# Mutating a minibinder against Roseburia YdaF

The target is YdaF, a putative ribosomal N-acetyltransferase from Roseburia.

Target sequence: MPELRFIIADRLPERELDYLKQNIRPEPDLKLVVTGKNNANRRAEFSLFPPEESVLISTDGHIISNMDQLGMATLGYIGPGGAENESTGEVPDDVITEIGSQNVNCSDCTDEVTEGIEEQGMQAAVMLIEGLEEVDETFLLRAYERKHGIPWTIVTTERCIVREITLDDLDGLFALYAGEGMTEYLDPLYEYEKEKEYQRSYINYMYRLYGYGMWVVIEKATGKLIGRVGIENREACDGEPELGYMIDVSYQRKGYATEVCLAVIGYAWNFLEFDKLNCLIQKGNKASECLAEKLGFMFREEMDLDGKCMKRYTISKSGA

Starting minibinder, 63 residues: MRRYRNAMFLDEAYEEYEEDMKRIFSEEEEEEEFERIMEKFRRNLQRYAKRYGIKLSKRLLEE

Computed backbone of the complex, before any changes:
């Protein structure tokens, strides 16, 4: 498996580069490289960095598009306010001529921020960045993983890994849903080939849109898919996030659901910065109701959804 | 407030997802499921656009 070894900071404003330097702690095998001080031989400048080992952050959409086509994970810096940063179409009159001495006008600072961003080609980037204050090693690794089709690991518990689904999980997913009673309160999967293409689109669009969704629970000891747990926006909860979970019949009543749900709730509080989660449980699903109460969810109301009586539970972040 | 977002252009994402779902749910009897899935995706795009201040086309607002 290739590893991320190089972070290439190309033509970033000095303030943003300073944030990046502060946020990336020295690592034995991860190097920050600054490029773009000269315009000559730009493509040769990047040839030193294997695409499968690198992440590029750049203001230059043409370089982003080119390096993306070569297999490099790329991030586009678009500045505060995003693509609305429009050059007036005026090159500062005689910037060089007017400052034939050392007298610098403000155009150098303005030009670097406004005119230094080439937005053509930015759609090839994994992410667009308006400010680098929160861009750290975890963010960069996750951008790398998006480019290279590597599922994000969301949380690791004592016995489980919670990670994004891959198409290689499809057989395990069908085995999970085949368990006795598993579809009593859950919709069945689509037919195998339809489900495969549905999951492909879910991976390509839902995970990319929000960075969260329905994940899979993998037992560490066996590598077996033993459940699902995740967070999705629920329309019946006014678009608020909902925790969903299911555990393989053979693994039930052994503490797995509690273990992974507590970890995912912690992730929701600490990484996703949510303050509340919902859980909609069909009336009569006593196992799910008991689990929700054990996790600290509080019953709020009953509601009718498509002819089914549902109970809405919520849990709030302590100290929110 | 997050200072980053994915590079996905929402109108293009909608069109590409729609093509995928048309391939999957291509039978006339499957039209209701197709419409349900597309409405869910459209609402997700609307929430994303609201979160990041992205202007939506009328197509995404009025379907």
């Amino acid at each position: 498996m290739p590893e991320l070894r190089f972070i290439i900071a190309d033509r970033l404003p000095e303030r943003e580069l300073d944030y990046l330097k502060q946020n990336i702690r020295p690592e034995p095998d991860l190097k920050l490289v600054v490029t773009g001080k000269n315009n000559a031989n730009r493509r040769a400048e990047f040839s030193l960095f294997p695409p499968e080992e690198s992440v590029l952050i750049s203001t230059d959409g043409h370089i982003i598009s080119n390096m993306d086509q070569l297999g490099m994970a790329t991030l586009g810096y678009i500045g505060p306010g995003g693509a609305e940063n429009e050059s007036t179409g005026e090159v500062p009159d005689d910037v060089i001529t007017e400052i034939g001495s050392q007298n610098v006008n403000c155009s150098d600072c303005t030009d670097e921020v406004t005119e230094g961003i080439e937005e053509q080609g930015m759609q090839a980037a994994v992410m667009l960045i308006e400010g680098l204050e929160e861009v750290d090693e975890t963010f960069l690794l996750r951008a790398y993983e998006r480019k290279h089709g590597i599922p994000w690991t969301i949380v690791t518990t004592e016995r489980c890994i919670v990670r994004e689904i891959t198409l290689d999980d499809l057989d395990g997913l069908f085995a999970l849903y085949a368990g006795e009673g598993m579809t009593e309160y859950l919709d069945p999967l689509y037919e195998y080939e339809k489900e495969k293409e549905y999951q492909r689109s879910y991976i390509n669009y839902m995970y990319r849109l929000y960075g969260y969704g329905m994940w899979v629970v993998i037992e560490k000891a066996t590598g077996k898919l033993i459940g699902r747990v995740g967070i999705e926006n629920r329309e019946a909860c006014d678009g608020e996030p909902e925790l969903g979970y299911m555990i393989d019949v053979s693994y039930q009543r052994k503490g797995y659901a509690t273990e992974v749900c507590l970890a995912v709730i912690g992730y929701a509080w600490n990484f996703l910065e949510f303050d509340k989660l919902n859980c909609l449980i069909q009336k009569g699903n006593k196992a799910s109701e008991c689990l929700a109460e054990k996790l600290g969810f509080m019953f709020r109301e009953e509601m009718d959804l498509d002819g089914k009586c549902m109970k809405r539970y919520t849990i709030s972040k302590s100290g929110a | 407030m997050r200072r980053y977002r994915n590079a996905m252009f929402l109108d293009e994402a909608y069109e590409e997802y729609e093509e995928d779902m048309k391939r999957i749910f291509s039978e006339e009897e499957e039209e209701e499921e197709f419409e349900r899935i597309m409405e869910k995706f459209r609402r997700n795009l609307q929430r994303y656009a609201k979160r990041y201040g992205i202007k939506l086309s009328k197509r995404l607002l009025e379907e």

The site includes a target strand, M127 to I129, which pairs with a short strand of the binder, and a helical stretch, K194 to Y210, whose aromatic and aliphatic side chains meet the binder's two helices. Loops rich in acidic residues surround both. All structures and outcomes are computed rather than measured, each effect coming from a comparison of predicted interfaces. Every round mutates the parent, meaning the best design so far.

1. R2->M replaces a binder loop arginine that only grazes target Y210, F271 and L272. With this mutation, predicted affinity stays about where it was, and the parent is kept. Methionine merely brushes target E273, so one marginal contact seems to replace another.

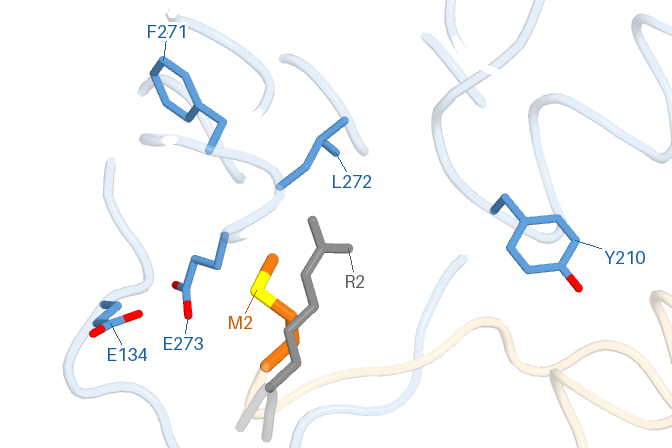
R2->M near target Y210, F271, L272 and E273, with the old side chain gray, the new one orange and target residues blue. Here and below, any dashes link polar atoms that lie close in one sampled model; the discussion ignores those that don't recur across predictions.

2. L45->F puts an aromatic ring in the binder's second helix, where leucine rests against target L209. In this variant, modelled recognition of the target is intact but no better, and the parent stands. Phenylalanine keeps the L209 contact and adds a backbone hydrogen bond with target Y210. The ring apparently covers this nonpolar spot about as well as leucine does.

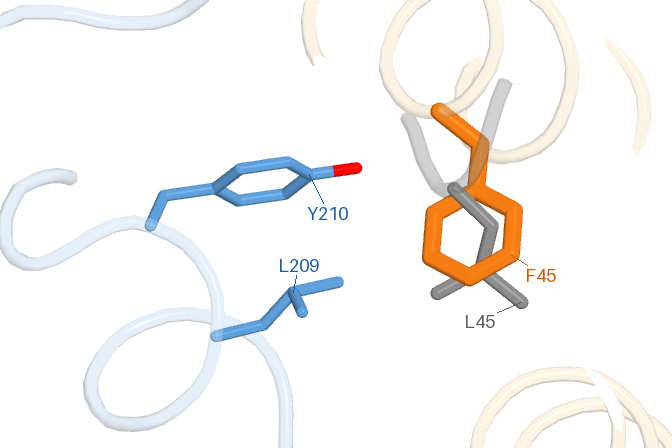
L45->F beside target L209 and Y210.

3. L45->M exchanges the same leucine, lying against target L209, for a flexible, unbranched side chain. The binder is predicted to bind much as before, so leucine stays. Methionine only skims target L209 and Y210, which suggests that snug packing here is not essential in this parent.

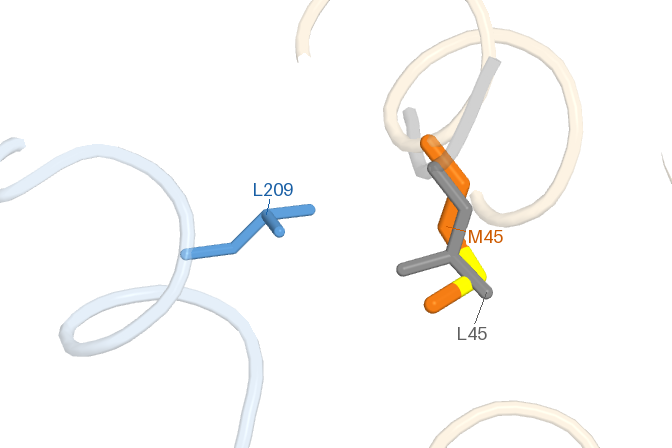
L45->M beside target L209.

4. I24->R brings a charge into the binder's first helix, where isoleucine nestles against target K194, E197 and Y198 and makes a backbone hydrogen bond with K194. In silico, the mutation should lower affinity sharply, and it is dropped. Arginine retains the hydrogen bond and the E197 contact but no longer packs against K194 or Y198. Farther away, binder E16 loses its hydrogen bond to target Y205. The likely cause is that a branched hydrocarbon suits a tyrosine ring and a lysine stem far better than a long side chain carrying the lysine's own charge.

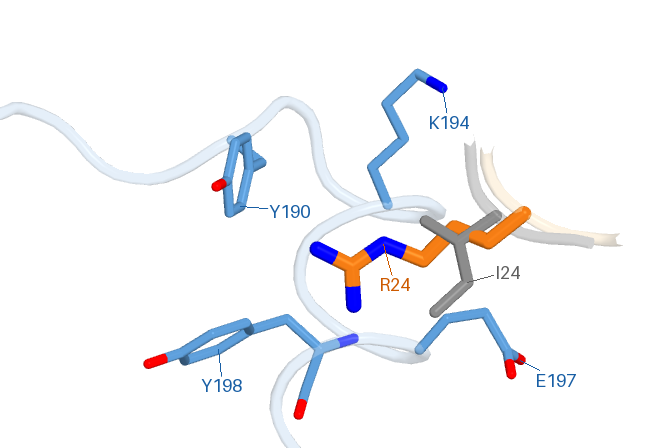
I24->R among target K194, E197 and Y198.

5. L10->Q makes a first-helix position polar, where the binder's leucine has only a glancing contact with target L209. With glutamine, computed affinity is essentially unchanged, and the parent remains. The new side chain touches L209 just as lightly, so there is probably little hydrophobic burial to lose.

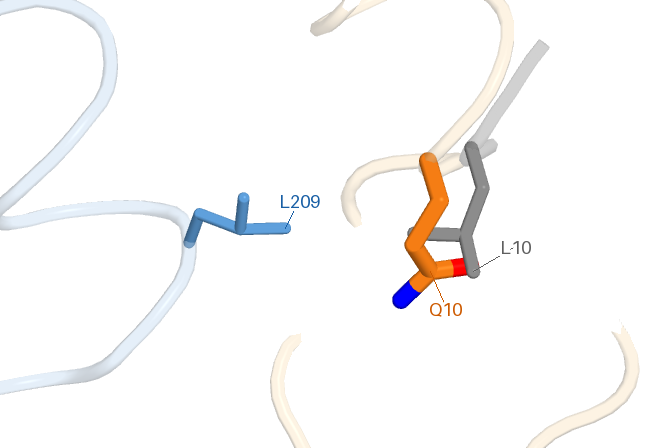
L10->Q near target L209.

6. E16->D shortens a first-helix glutamate of the binder that lies against target Y205 and hydrogen bonds to it. Predicted recognition is about the same in this variant, and E16 is retained. Aspartate still meets the tyrosine but loses the hydrogen bond. Either that bond contributes little, or a new salt bridge between binder R2 and target E134 compensates.

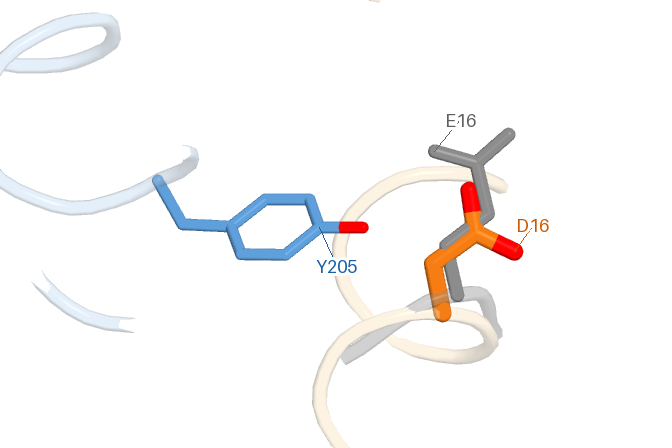
E16->D beside target Y205.

7. E33->Y replaces a glutamate in the binder's second helix that touches target Y190 and shares a hydrogen bond with it. The mutant is expected to bind about as readily as the parent, which is kept. Tyrosine finds no lasting partner on the target, implying that the original contact is dispensable.

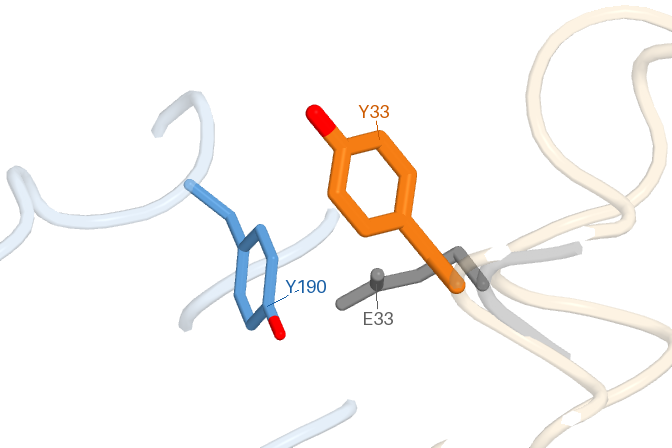
E33->Y near target Y190.

8. N44->G removes a side chain from the binder's second helix, where asparagine leans on target Y210 and makes a backbone hydrogen bond with it. By computation, this should raise affinity, and the variant becomes the parent. Glycine scarcely reaches target Y210 and N233, so local contacts do not explain the gain. Elsewhere, binder R5 now meets target A83 and forms a salt bridge with target E86, which binder F9 also touches. Glycine usually destabilizes a helix, but the space it frees may let the binder settle more favorably.

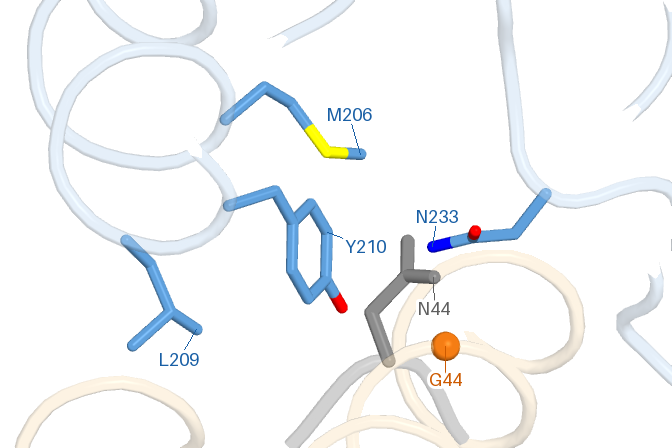
N44->G among target M206, L209, Y210 and N233.

9. D20->E, made on the G44 parent, lengthens a first-helix aspartate that sits against target S201 and hydrogen bonds to it. With the longer acid, predicted affinity holds roughly level, and the parent is unchanged. Glutamate loses the bond and only brushes S201. Aspartate seems the better length for this contact, though the contact appears to matter little.

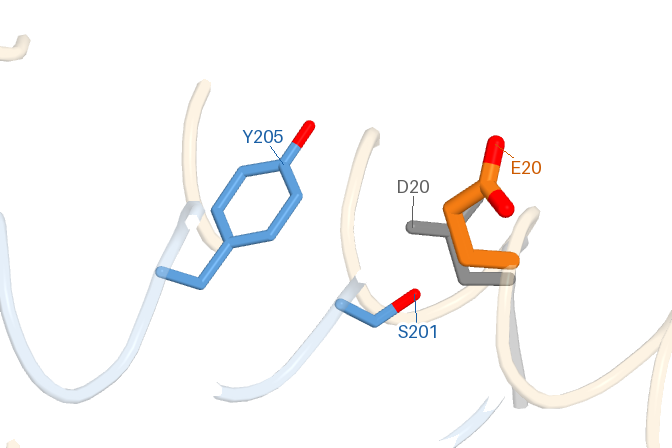
D20->E near target S201 and Y205.

10. R2->K alters the binder's loop arginine, which in this parent forms a salt bridge with target E134 and a hydrogen bond to the backbone of target F271. In the lysine variant, modelled recognition is preserved without gain, so arginine stays. Lysine keeps the F271 bond and lies against target E273, but the salt bridge is gone. Together with round 1, this suggests a tolerant position.

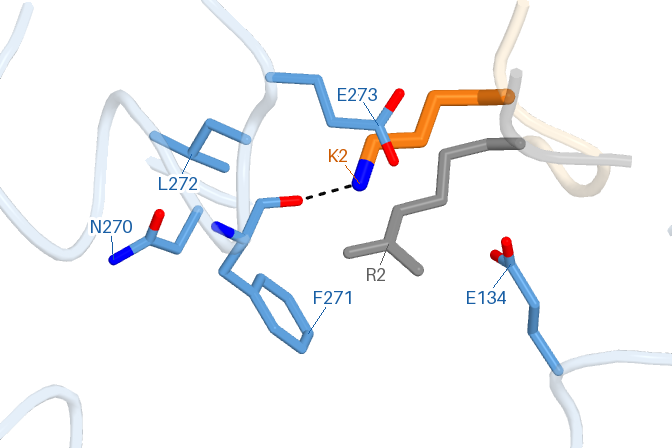
R2->K among target E134, F271 and E273.

11. N6->S shrinks a residue in the binder's strand that contacts target R208 and hydrogen bonds to its backbone. The binder is now predicted to bind more readily, making N6->S/N44->G the parent. Serine rests against target L209 instead, and binder Y4 regains a contact with target M127 that disappeared in round 8. A smaller side chain may fit more easily between the target's strand and helix. The contacts with target A83 and E86 gained in round 8 vanish, so they appear inessential.

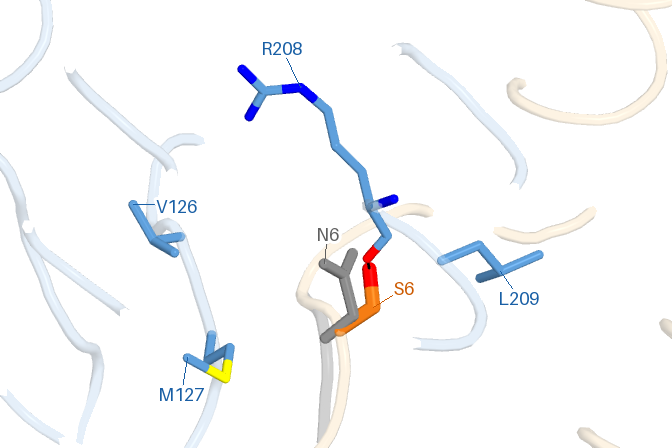
N6->S among target M127, R208 and L209.

12. G44->W places the largest side chain where the binder's glycine hardly meets target Y210 and N233. In silico, this should lower affinity, and glycine is retained. Tryptophan presses against target M206, Y210 and E232 and makes a backbone hydrogen bond with Y210. Meanwhile, binder Y17 loses its packing against target M206, and binder D20 against target S201. The ring plausibly gains its contacts by displacing the first helix. Glycine's advantage over both asparagine and tryptophan points to limited room here.

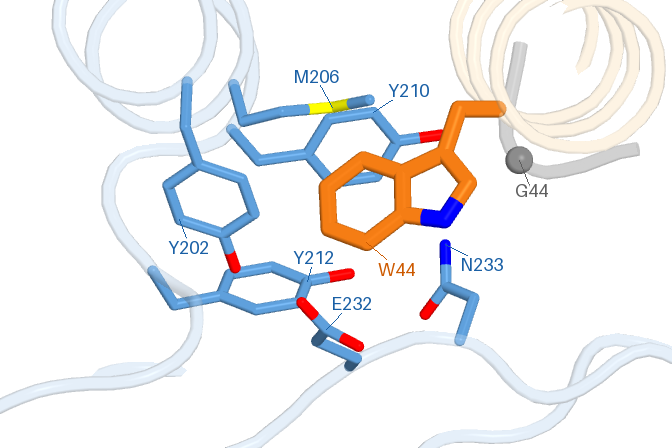
G44->W among target M206, Y210, E232 and N233.

13. Y4->W enlarges an aromatic residue in the binder's strand that lies across target M127, I129 and F139. With tryptophan, computed affinity stays close to that of the parent, which is kept. The larger ring preserves these contacts and also reaches target F271, while binder R2 trades its salt bridge with target E273 for a backbone hydrogen bond. Tyrosine probably covers the useful part of this hydrophobic patch already.

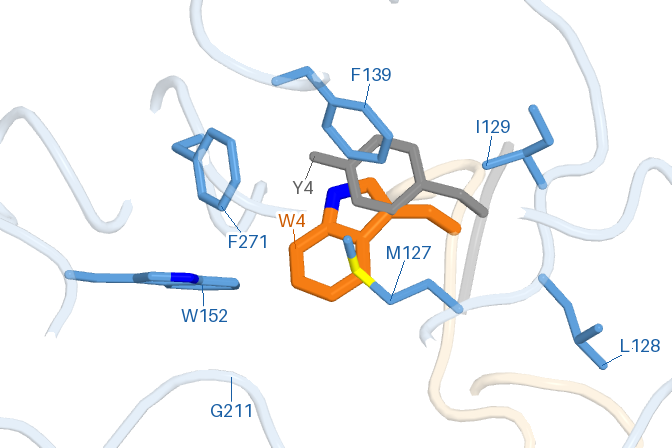
Y4->W among target M127, I129, F139 and F271.

14. L45->Y replaces the binder leucine that now packs against both target L209 and Y210 and has a backbone hydrogen bond with Y210. In this variant, predicted recognition is poorer, and the mutation is discarded. Tyrosine keeps the hydrogen bond but loses the packing, and binder I24 parts from target Y198. Since phenylalanine and methionine are tolerated, the polar hydroxyl may be at fault. Those variants have an earlier parent, however, so the present one may simply leave less room for a ring.

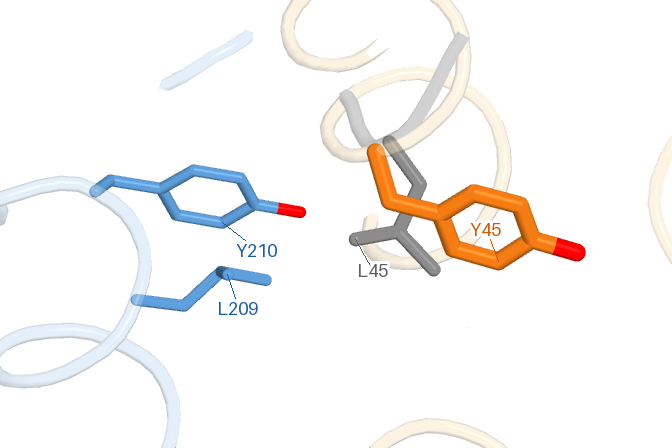
L45->Y beside target L209 and Y210.

The best design overall is N6->S/N44->G, which has a confidently modelled interface and is predicted to bind better than the starting design.

Final sequence: MRRYRSAMFLDEAYEEYEEDMKRIFSEEEEEEEFERIMEKFRRGLQRYAKRYGIKLSKRLLEE

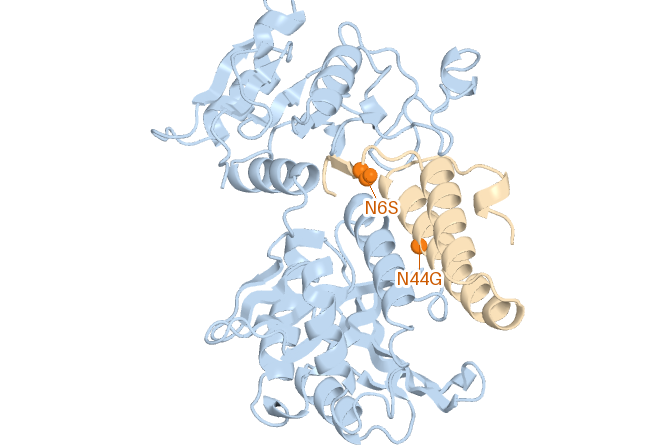
The final complex, with the target pale blue, the binder pale orange and the mutated positions of N6->S/N44->G as orange spheres.

The predictions favor a binder that lays nonpolar side chains along the target's helical stretch. The clearest case is binder I24, against target K194 and Y198, while L45 suits the surface at target L209 and Y210. Binder M8, Y17, M21, F41 and Y48 also line this face, though they are untested. On the strand side, binder R3 and R5 pair their backbones with target E130 and L128, and either tyrosine or tryptophan at position 4 covers target M127, I129 and F139. Small residues are favored at binder positions 6 and 44, serine and glycine respectively, whereas positions 2, 10, 16, 20 and 33 accept the substitutions tried with little effect. The models argue against arginine at 24, tyrosine at 45 and bulk at 44, even when that bulk adds contacts of its own.